Target, a rhodanese-related sulfurtransferase from Pseudomonadota (possibly one domain of it): MSLKTLQEIVAETKQSLHCLTPQAASEALEGNSDALVIDVREPGEVADKRPRGTINIPRGVLEMKITDYTMDPDQPIYLHCATGGRAALAAASLEHMGFNSVSIIDCSCDDLITQIGAA
Starting binder, an antibody Fv with heavy and light variable domains: VH: QVQLVQSGAEVKKPGSSVKVSCKTSGGSFTKYDINWVRQAPGQGPEWMGRVNPKKDKTNYAQKFQGRITITADKSTSTAYMELSSLTSEDTAIYYCARGGLNPIFPPEVYWGQGTLVTVSS VL: QSVLTQPPSASGTPGQRVTISCSGSSSILGINFVNWYQHLPGTAPKLLMSSDDDRASGVPARFSGSKSGTSASLAISGLRSEDEADYYCASANYKLKLWVFGGGTKLTVL

The two are predicted to dock like this:
């Protein structure tokens, strides 16, 4: 049995996730003041460019830090990263924890910034 | 050009109620929370509560729970804040504000012009 | 509840740099964004900064914001007499769904 590639795992994971374009995510977020939009990239990536109004929680510590923001299983959570792969794995992990309203913004960080602005 | 226009100044007696209106224009009324903030003389601003007009959901600061009612009328794009059992400590300028503190969409908060409520005998 | 703490006053002379601090708990400022407002008597409050350091449209570049840990700062460089106003920090509590304000700082330009 050989190892699955990252691309294979991400593709399998996305089949069961709520995946949004940046435009669809922007529409869902407009006026939704209690949604969390989480950037799971590393801090160095965020220092270079950052989408407006996103909270940086690196993928590797997401599960440890998310309960600082919410214990509500129905909290709307939107995840993004550089290209969508880390966001997909992060979303699967949050769903495993019991979060019921998790979406990924499946696009490049540049496409997201074009849609919602840079900080 | 979102505008929030509030009802005019009021003078009230202790023990009575006041209802302040906040009419919005130039944007979607149902997509955004309407917050109420007051500022008494010599004090900082104090958040009182909010309503989400689409969901008809309210949140109130604990200090005002039981005395405050915030409502939204979608047909007129108008939010209301009613405060009962008034005392002289309720003398303040009352503001409505759209957009809350969440900077995602929109990044700006729009404020009404303020309504002076004076509670005196 | 005084959730966010600001000095009640600050002062400076024209051309100088002034900072106004805002402190709070780790559960508020440690994880939530800070906004800054300018309030002139007789006018509606005006948003200066959002998301800690994001300057609002039309606000001069001499206004800047920062946040580190449980402390946030508004800095005004090249101080001008028109900057004399009340300044408020504000933040959300995402967990409790509350909007919180500092007590305000009255800035006097000498």
């Amino acid at each position: 049995m050989s190892l699955k590639t990252l691309q294979e795992i991400v593709a399998e994971t996305k089949q069961s996730l709520h995946c949004l374009t940046p435009q669809a995510a922007s529409e869902a977020l407009e006026g939704n003041s209690d949604a969390l939009v989480i950037d799971v990239r590393e801090p160095g990536e965020v220092a270079d460019k950052r989408p407006r109004g996103t909270i940086n929680i690196p993928r590797g510590v997401l599960e440890m830090k998310i309960t600082d923001y919410t214990m509500d299983p129905d909290q709307p959570i939107y995840l993004h990263c550089a290209t969508g792969g880390r966001a997909a794995l992060a979303a699967a992990s949050l769903e495993h924890m019991g979060f019921n309203s998790v979406s990924i913004i499946d696009c490049s960080c540049d496409d997201l910034i074009t849609q919602i602005g840079a900080a | 050009q979102v505008q929030l226009v509030q009802s005019g100044a009021e003078v009230k007696k202790p023990g009575s109620s006041v209802k302040v209106s906040c009419k919005t224009s130039g944007g979607s009324f149902t997509k955004y929370d309407i917050n109420w903030v007051r500022q008494a003389p010599g004090q900082g601003p104090e958040w009182m509560g909010r309503v989400n007009p689409k969901k008809d959901k309210t949140n109130y600061a604990q200090k005002f729970q039981g005395r405050i009612t915030i409502t939204a009328d979608k047909s007129t794009s108008t939010a209301y804040m009613e405060l009962s059992s008034l005392t002289s400590e309720d003398t303040a300028i009352y503001y409505c504000a759209r957009g809350g503190l969440n900077p995602i969409f929109p990044p700006e908060v729009y404020w009404g012009q303020g309504t002076l409520v004076t509670v005196s005998s | 509840q005084s959730v966010l703490t600001q000095p009640p006053s600050a002062s400076g002379t024209p051309g100088q740099r002034v900072t106004i601090s805002c402190s709070g708990s780790s559960s508020i400022l440690g994880i939530n964004f800070v906004n800054w407002y300018q309030h002139l008597p007789g006018t509606a409050p005006k948003l200066l900064m959002s998301s800690d350091d994001d300057r609002a449209s039309g606000v001069p570049a001499r206004f800047s914001g920062s946040k580190s840990g449980t402390s946030a700062s508004l800095a005004i460089s090249g101080l001008r007499s028109e900057d004399e106003a009340d300044y408020y920090c504000a933040s959300a509590n995402y967990k409790l769904k509350l909007w919180v304000f500092g007590g305000g700082t009255k800035l006097t330009v000498l």

Residues were numbered sequentially along each chain, and those not labelled heavy or light belong to the target. No measured affinities support what follows: the structures and the binding outcomes alike were computed.

The site centred on a loop running from Glu30 to Ala35, flanked by Leu29, Leu36 and Val37. Beside it lay a second loop, Arg50 to Ile55, and the segment from Thr67 to Pro76. The surface was therefore mixed, with acidic Glu30 and Asp34, basic Arg50 and Arg52, and greasy patches around Leu29, Val37 and Ile55. In the starting model, heavy Lys31 formed a salt bridge with Glu30, while heavy Ile104 and heavy Phe105, in CDR-H3, covered Val37, Gly53 and Leu29. On the light chain, Phe33 lay against Gly53 and Ile55, Asp53 and Asp54 paired with Arg50 and Arg52, and Lys97 paired with Asp34.

The first step combined two substitutions in CDR-H3 with one in CDR-L1. Given heavy p.Gly99Phe + heavy p.Gly100Arg + light p.Phe33Leu, the variant was expected to surpass the parent sequence in binding the target. Heavy Gly100 had made no steady contact, whereas Arg100 hydrogen-bonded to the backbone of Leu29, Glu30 and Asn32 and lay against Ser33. Heavy Phe99 touched nothing steadily, and light Leu33 kept only a marginal contact with Gly53. The long, polar arginine side chain probably contributed, although the three changes were not separated. All three were carried forward.

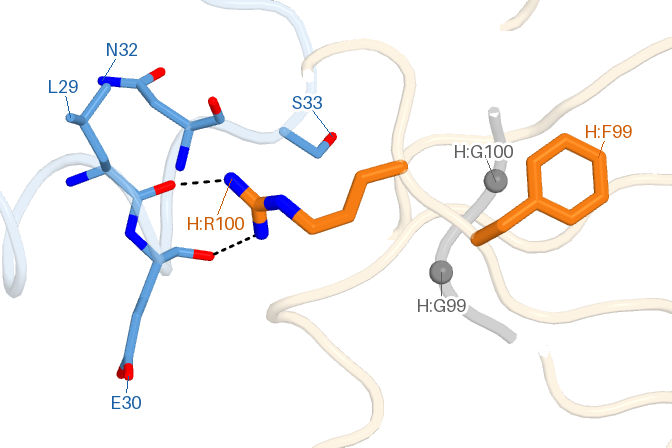
Heavy p.Gly100Arg and heavy p.Gly99Phe near Leu29, Glu30, Asn32 and Ser33, with the old side chains gray, the new ones orange and the target's residues blue. Only one of the repeated predictions is pictured each time, with dashes for its possible hydrogen bonds; the description keeps to bonds found in a majority of the models.

Following heavy p.Asn52His + light p.Leu33His + light p.Lys97Arg, predicted binding to the target was essentially unaltered, and the parent sequence stayed as it was. Heavy residue 52, in CDR-H2, made only slight contacts before and after, as did light residue 33. Light Arg97, in CDR-L3, kept the salt bridge with Asp34 and the hydrogen bond to Gln75, and added a salt bridge with Asp72. Arginine and lysine are both positively charged, which may be why this exchange was tolerated.

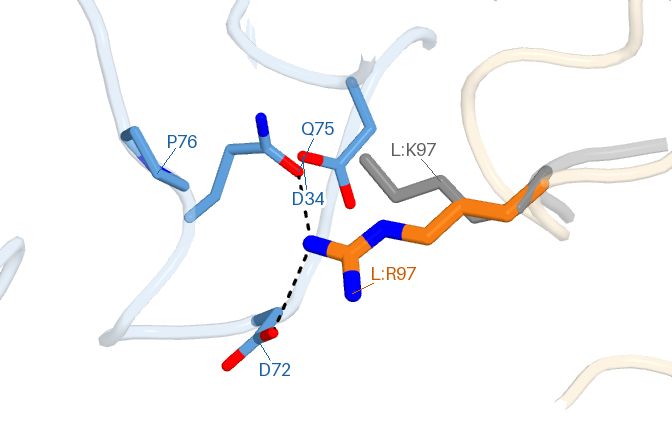
Light p.Lys97Arg near Asp34, Asp72, Gln75 and Pro76.

When heavy p.Lys54His was put into the binder, predicted affinity for the target held at about the parent's level, so the substitution was not retained. Heavy Lys54, in CDR-H2, had only grazed Gly31; His54 sat more firmly against it. Against this, the backbone hydrogen bond between heavy Leu101 and Ser33 disappeared. The two shifts may have offset each other.

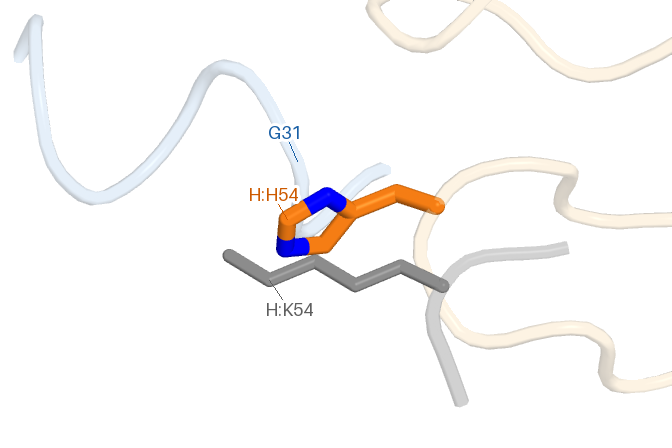
Heavy p.Lys54His near Gly31.

Adding heavy p.Leu101Tyr + light p.Leu33Ser to the binder should, by prediction, make binding much weaker. Heavy Leu101, in the middle of CDR-H3, had joined its backbone to that of Ser33 and rested on Asp34. Tyr101 lay against Ser33 instead, without that hydrogen bond, and heavy Arg100 lost two of its own, to Leu29 and Glu30. Light Ser33 gave up the slight contact with Gly53. Tyrosine's greater bulk may have disturbed the loop, but the pair was tried together and the share of each is unknown. The parent sequence was kept.

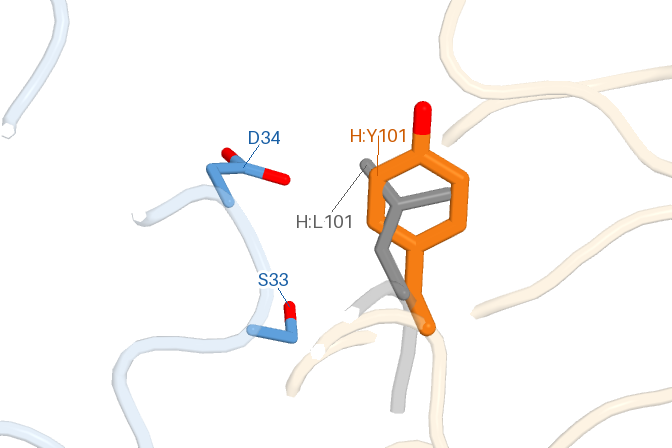
Heavy p.Leu101Tyr near Ser33 and Asp34.

Should heavy p.Leu101Phe + heavy p.Ile104Val be made, recognition of the target was predicted to deteriorate. Heavy Phe101 retained only faint contacts with Ser33 and Asp34, and the backbone hydrogen bond to Ser33 was again absent. Heavy Val104 still covered Val37 and Gly53 and reached Ile116, but no longer lay on Leu29. Valine is smaller than isoleucine, which could account for that lost contact; the step could not show which substitution mattered more. Neither was carried forward.

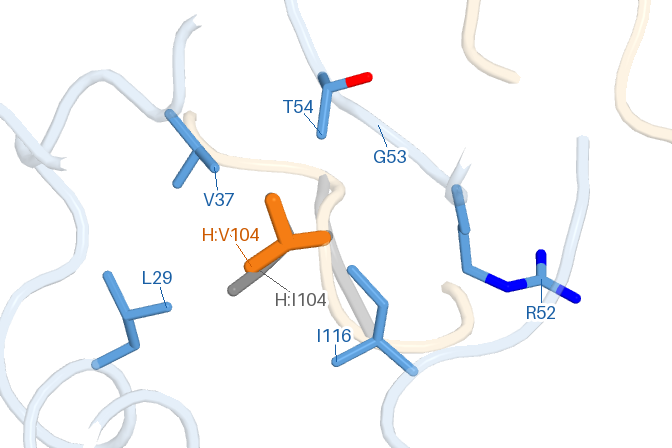
Heavy p.Ile104Val near Leu29, Val37, Arg52, Gly53, Thr54 and Ile116.

The set heavy p.Leu101Met + heavy p.Phe105Tyr + light p.Ser51Phe was evaluated for its effect on binding to the target, and the computed call was unfavorable. Heavy Met101 merely skimmed Ser33 and Asp34. Heavy Phe105 had covered Leu29 and Glu30, whereas Tyr105 left both for a slight contact with Arg52. Light Phe51, in CDR-L2, gained contact with Arg52 and Gly53. The added hydroxyl makes tyrosine more polar than phenylalanine, perhaps a poorer match for Leu29. The effects remained entangled, and the parent sequence was unchanged.

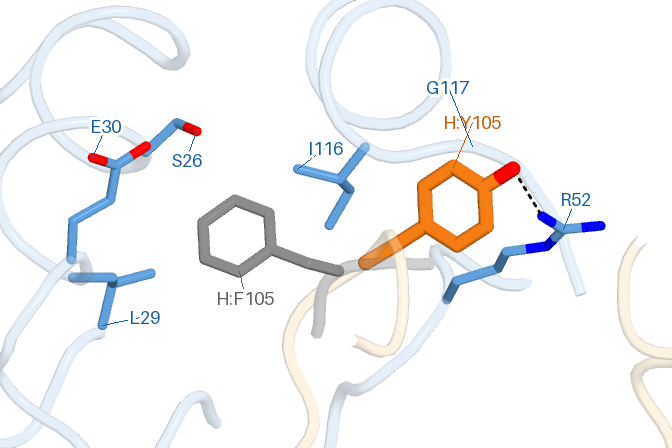
Heavy p.Phe105Tyr near Ser26, Leu29, Glu30, Arg52, Ile116 and Gly117.

Given heavy p.Arg100Ser + light p.Leu33Phe, the variant was expected to surpass the parent sequence in binding the target. Heavy Ser100 kept its contact with Ser33 but gave up all three of arginine's hydrogen bonds. Light Phe33, the residue present at the start, rested on Gly53, Thr54 and Ile55, where leucine had scarcely reached. Elsewhere, heavy Arg50 and heavy Asn52 gained hydrogen bonds to Ser33 and Gly31. The larger, aromatic light side chain plausibly helped, though the two substitutions were not tested apart. Both entered the parent sequence, alongside heavy Phe99.

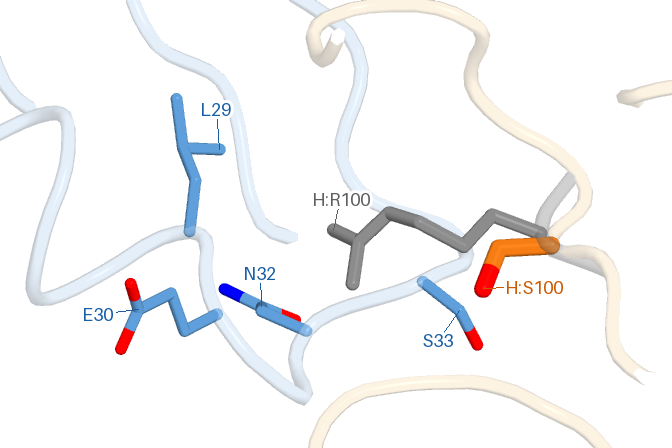
Heavy p.Arg100Ser near Leu29, Glu30, Asn32 and Ser33.

Following heavy p.Asn102Tyr + light p.Lys97His, predicted binding to the target was reduced. Heavy Asn102, in CDR-H3, had hydrogen-bonded through its side chain to the backbone of Asn32 and Ser33, and through its own backbone to Ser33. Tyr102 replaced these bonds with contacts on Ala35 and Leu36. Light His97 still lay on Asp34 but lost both the salt bridge and the bond to Gln75. Histidine is largely uncharged at neutral pH, which may explain the missing salt bridge. The parent sequence was kept, with the two contributions unresolved.

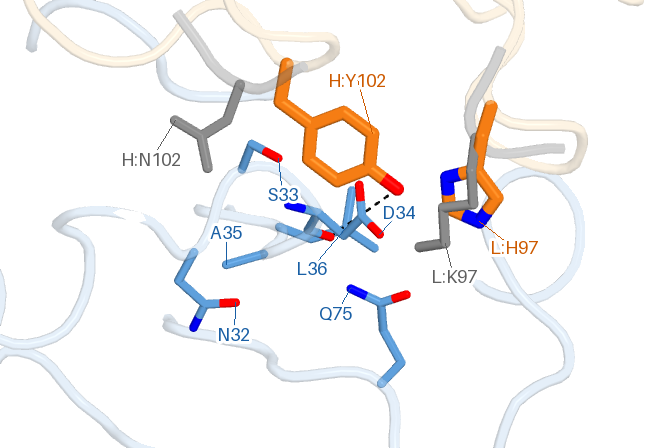
Heavy p.Asn102Tyr and light p.Lys97His near Asn32, Ser33, Asp34, Ala35, Leu36 and Gln75.

When heavy p.Ile104Val was put into the binder alone, predicted affinity for the target held at about the same level. Val104 kept Val37 and Gly53 but lost Leu29 and Ile116. Both side chains are hydrophobic, which may be enough here. This result also made it less likely that valine had caused the earlier loss alongside heavy Phe101, though the parent had since changed. Isoleucine stayed.

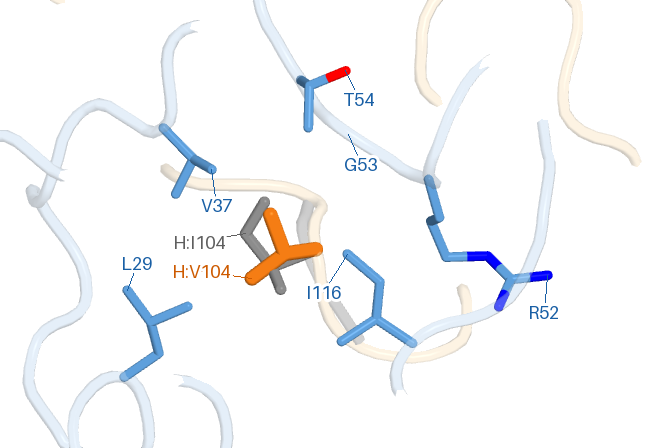
Heavy p.Ile104Val near Leu29, Val37, Arg52, Gly53, Thr54 and Ile116.

Adding heavy p.Pro107Asp to the binder should, by prediction, make binding tighter. Heavy Pro107, late in CDR-H3, had rested on Arg52; Asp107 made no steady contact, and neighbouring heavy Pro106 took over that arginine. Two hydrogen bonds elsewhere were lost, so the contacts did not explain the gain. A negative charge near Arg52 might be favorable, but this is only an inference. As a lone substitution, the predicted benefit belonged to it, and it was carried forward.

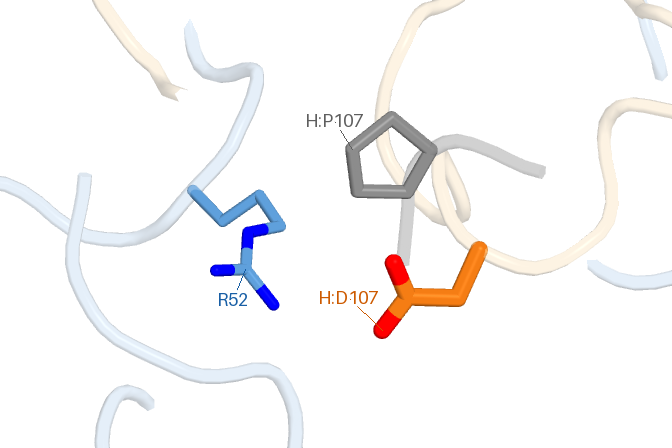
Heavy p.Pro107Asp near Arg52.

Should heavy p.Leu101Asn + light p.Phe33Val + light p.Lys97Ser be made, recognition of the target was predicted to deteriorate severely. Heavy Asn101 only brushed Ser33, light Val33 lost the whole patch of Gly53, Thr54 and Ile55, and light Ser97 lost the salt bridge with Asp34 and the bond to Gln75. Three established contacts were thus weakened at once, by side chains that were smaller or, at heavy 101, more polar. No single one could be blamed, and the parent sequence stood.

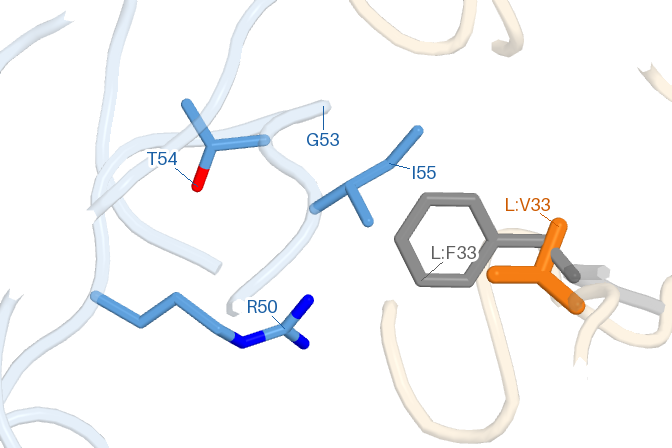
Light p.Phe33Val near Arg50, Gly53, Thr54 and Ile55.

Heavy p.Asn102Thr was evaluated for its effect on binding to the target, and the computed call was neutral. Thr102 preserved the backbone pairing with Ser33 and hydrogen bonds to the backbone of Ser33 and Ala35, losing only the one to Asn32. Threonine is also small, polar and uncharged, which fits its acceptance. Asparagine was nevertheless retained.

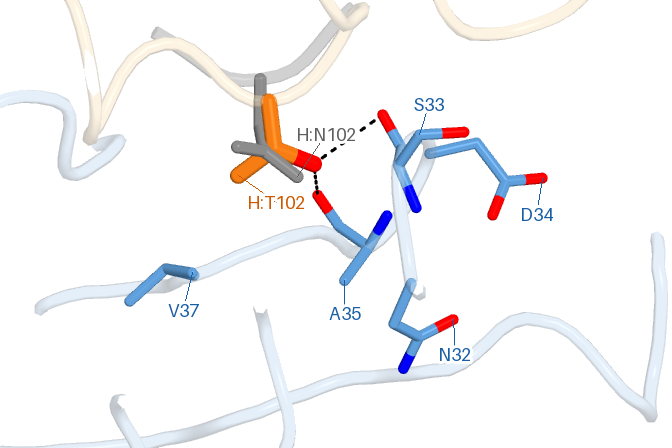
Heavy p.Asn102Thr near Asn32, Ser33, Asp34, Ala35 and Val37.

Given heavy p.Asn102Asp + heavy p.Ile104Val + light p.Phe33Tyr, the variant was expected to fall far short of the parent sequence in binding the target. Heavy Asp102 lay against Ser33 but kept none of asparagine's hydrogen bonds, and heavy Leu101 lost its contacts with Ser33 and Asp34. Light Tyr33 exchanged its hold on Gly53, Thr54 and Ile55 for a hydrogen bond to the backbone of Thr54. Aspartate's negative charge may have suited this position poorly, but light Tyr33 could equally have contributed. None of the three was retained.

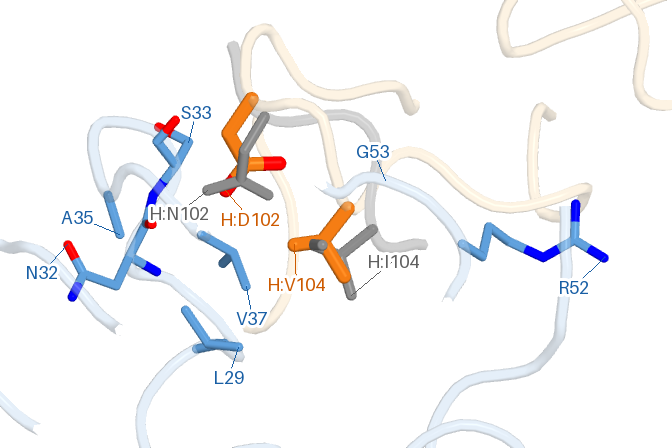
Heavy p.Ile104Val and heavy p.Asn102Asp near Leu29, Asn32, Ser33, Ala35, Val37, Arg52 and Gly53.

Following heavy p.Phe105Ile + light p.Ser51Asp, predicted binding to the target was reduced. Heavy Ile105 held Leu29 only loosely and left Glu30, while the backbone bond between heavy Leu101 and Ser33 was lost. Light Asp51 did gain a salt bridge with Arg50, yet the pair as a whole was unfavorable. Isoleucine lacks phenylalanine's flat aromatic ring, a possible reason for the poorer cover. The parent sequence remained unchanged.

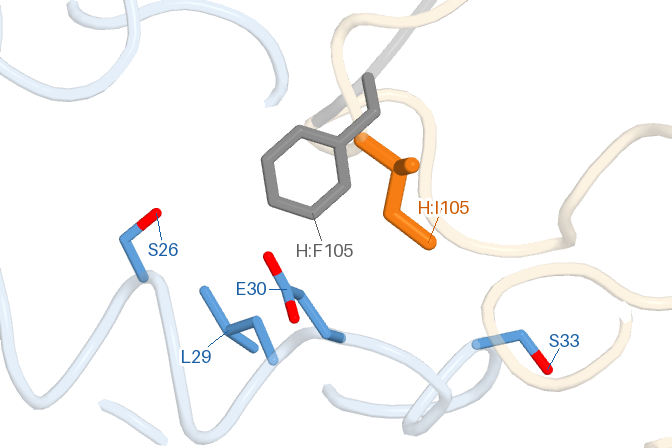
Heavy p.Phe105Ile near Ser26, Leu29, Glu30 and Ser33.

The best design overall was therefore the parent sequence carrying heavy Phe99, heavy Ser100 and heavy Asp107, with light Phe33 as at the start. It was predicted to bind far better than the starting binder.

Final binder: VH: QVQLVQSGAEVKKPGSSVKVSCKTSGGSFTKYDINWVRQAPGQGPEWMGRVNPKKDKTNYAQKFQGRITITADKSTSTAYMELSSLTSEDTAIYYCARFSLNPIFPDEVYWGQGTLVTVSS VL: QSVLTQPPSASGTPGQRVTISCSGSSSILGINFVNWYQHLPGTAPKLLMSSDDDRASGVPARFSGSKSGTSASLAISGLRSEDEADYYCASANYKLKLWVFGGGTKLTVL

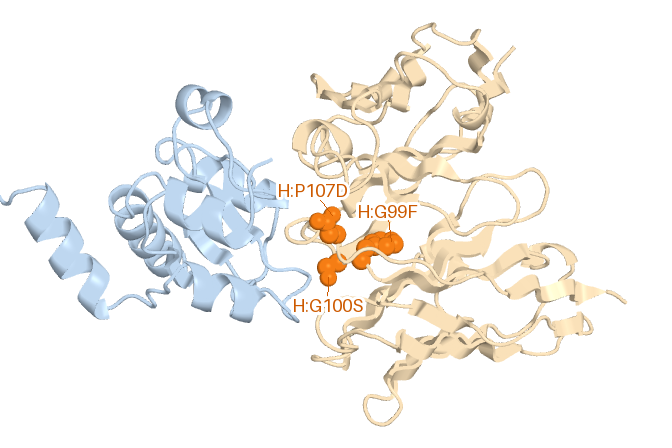
The whole final complex, with the target pale blue, the binder pale orange and the side chains that differ from the start as orange spheres.

Taken together, the predictions favored a CDR-H3 that follows the Glu30 to Ala35 loop closely. At heavy 101 they favored leucine: tyrosine, phenylalanine, methionine and asparagine all accompanied losses, though never alone. Heavy 102 appeared to need a small, polar, uncharged side chain; asparagine and threonine were equivalent, while tyrosine and aspartate appeared only in weaker combinations. Heavy 104 needed a branched hydrophobic residue, either isoleucine or valine. At heavy 105, phenylalanine over Leu29 was preferred to tyrosine or isoleucine, again with other substitutions present. Heavy 100 accepted serine, and aspartate at heavy 107 was the one gain isolated to a single substitution. The value of heavy Phe99 was never isolated.

On the light chain, the predictions favored a large aromatic, hydrophobic residue at position 33 to cover Gly53 to Ile55, although the evidence came only from combinations. At light 97 they favored a positive charge facing Asp34: arginine was tolerated, whereas histidine and serine occurred in weaker variants. The acidic light residues 53 and 54, opposite Arg50 and Arg52, were never varied, so their importance rests on the modelled contacts alone. What the predictions advised against was disturbing heavy 101, placing a negative charge at heavy 102, or giving up the light-chain contacts at 33 and 97. A new salt bridge or hydrogen bond did not reliably offset such losses.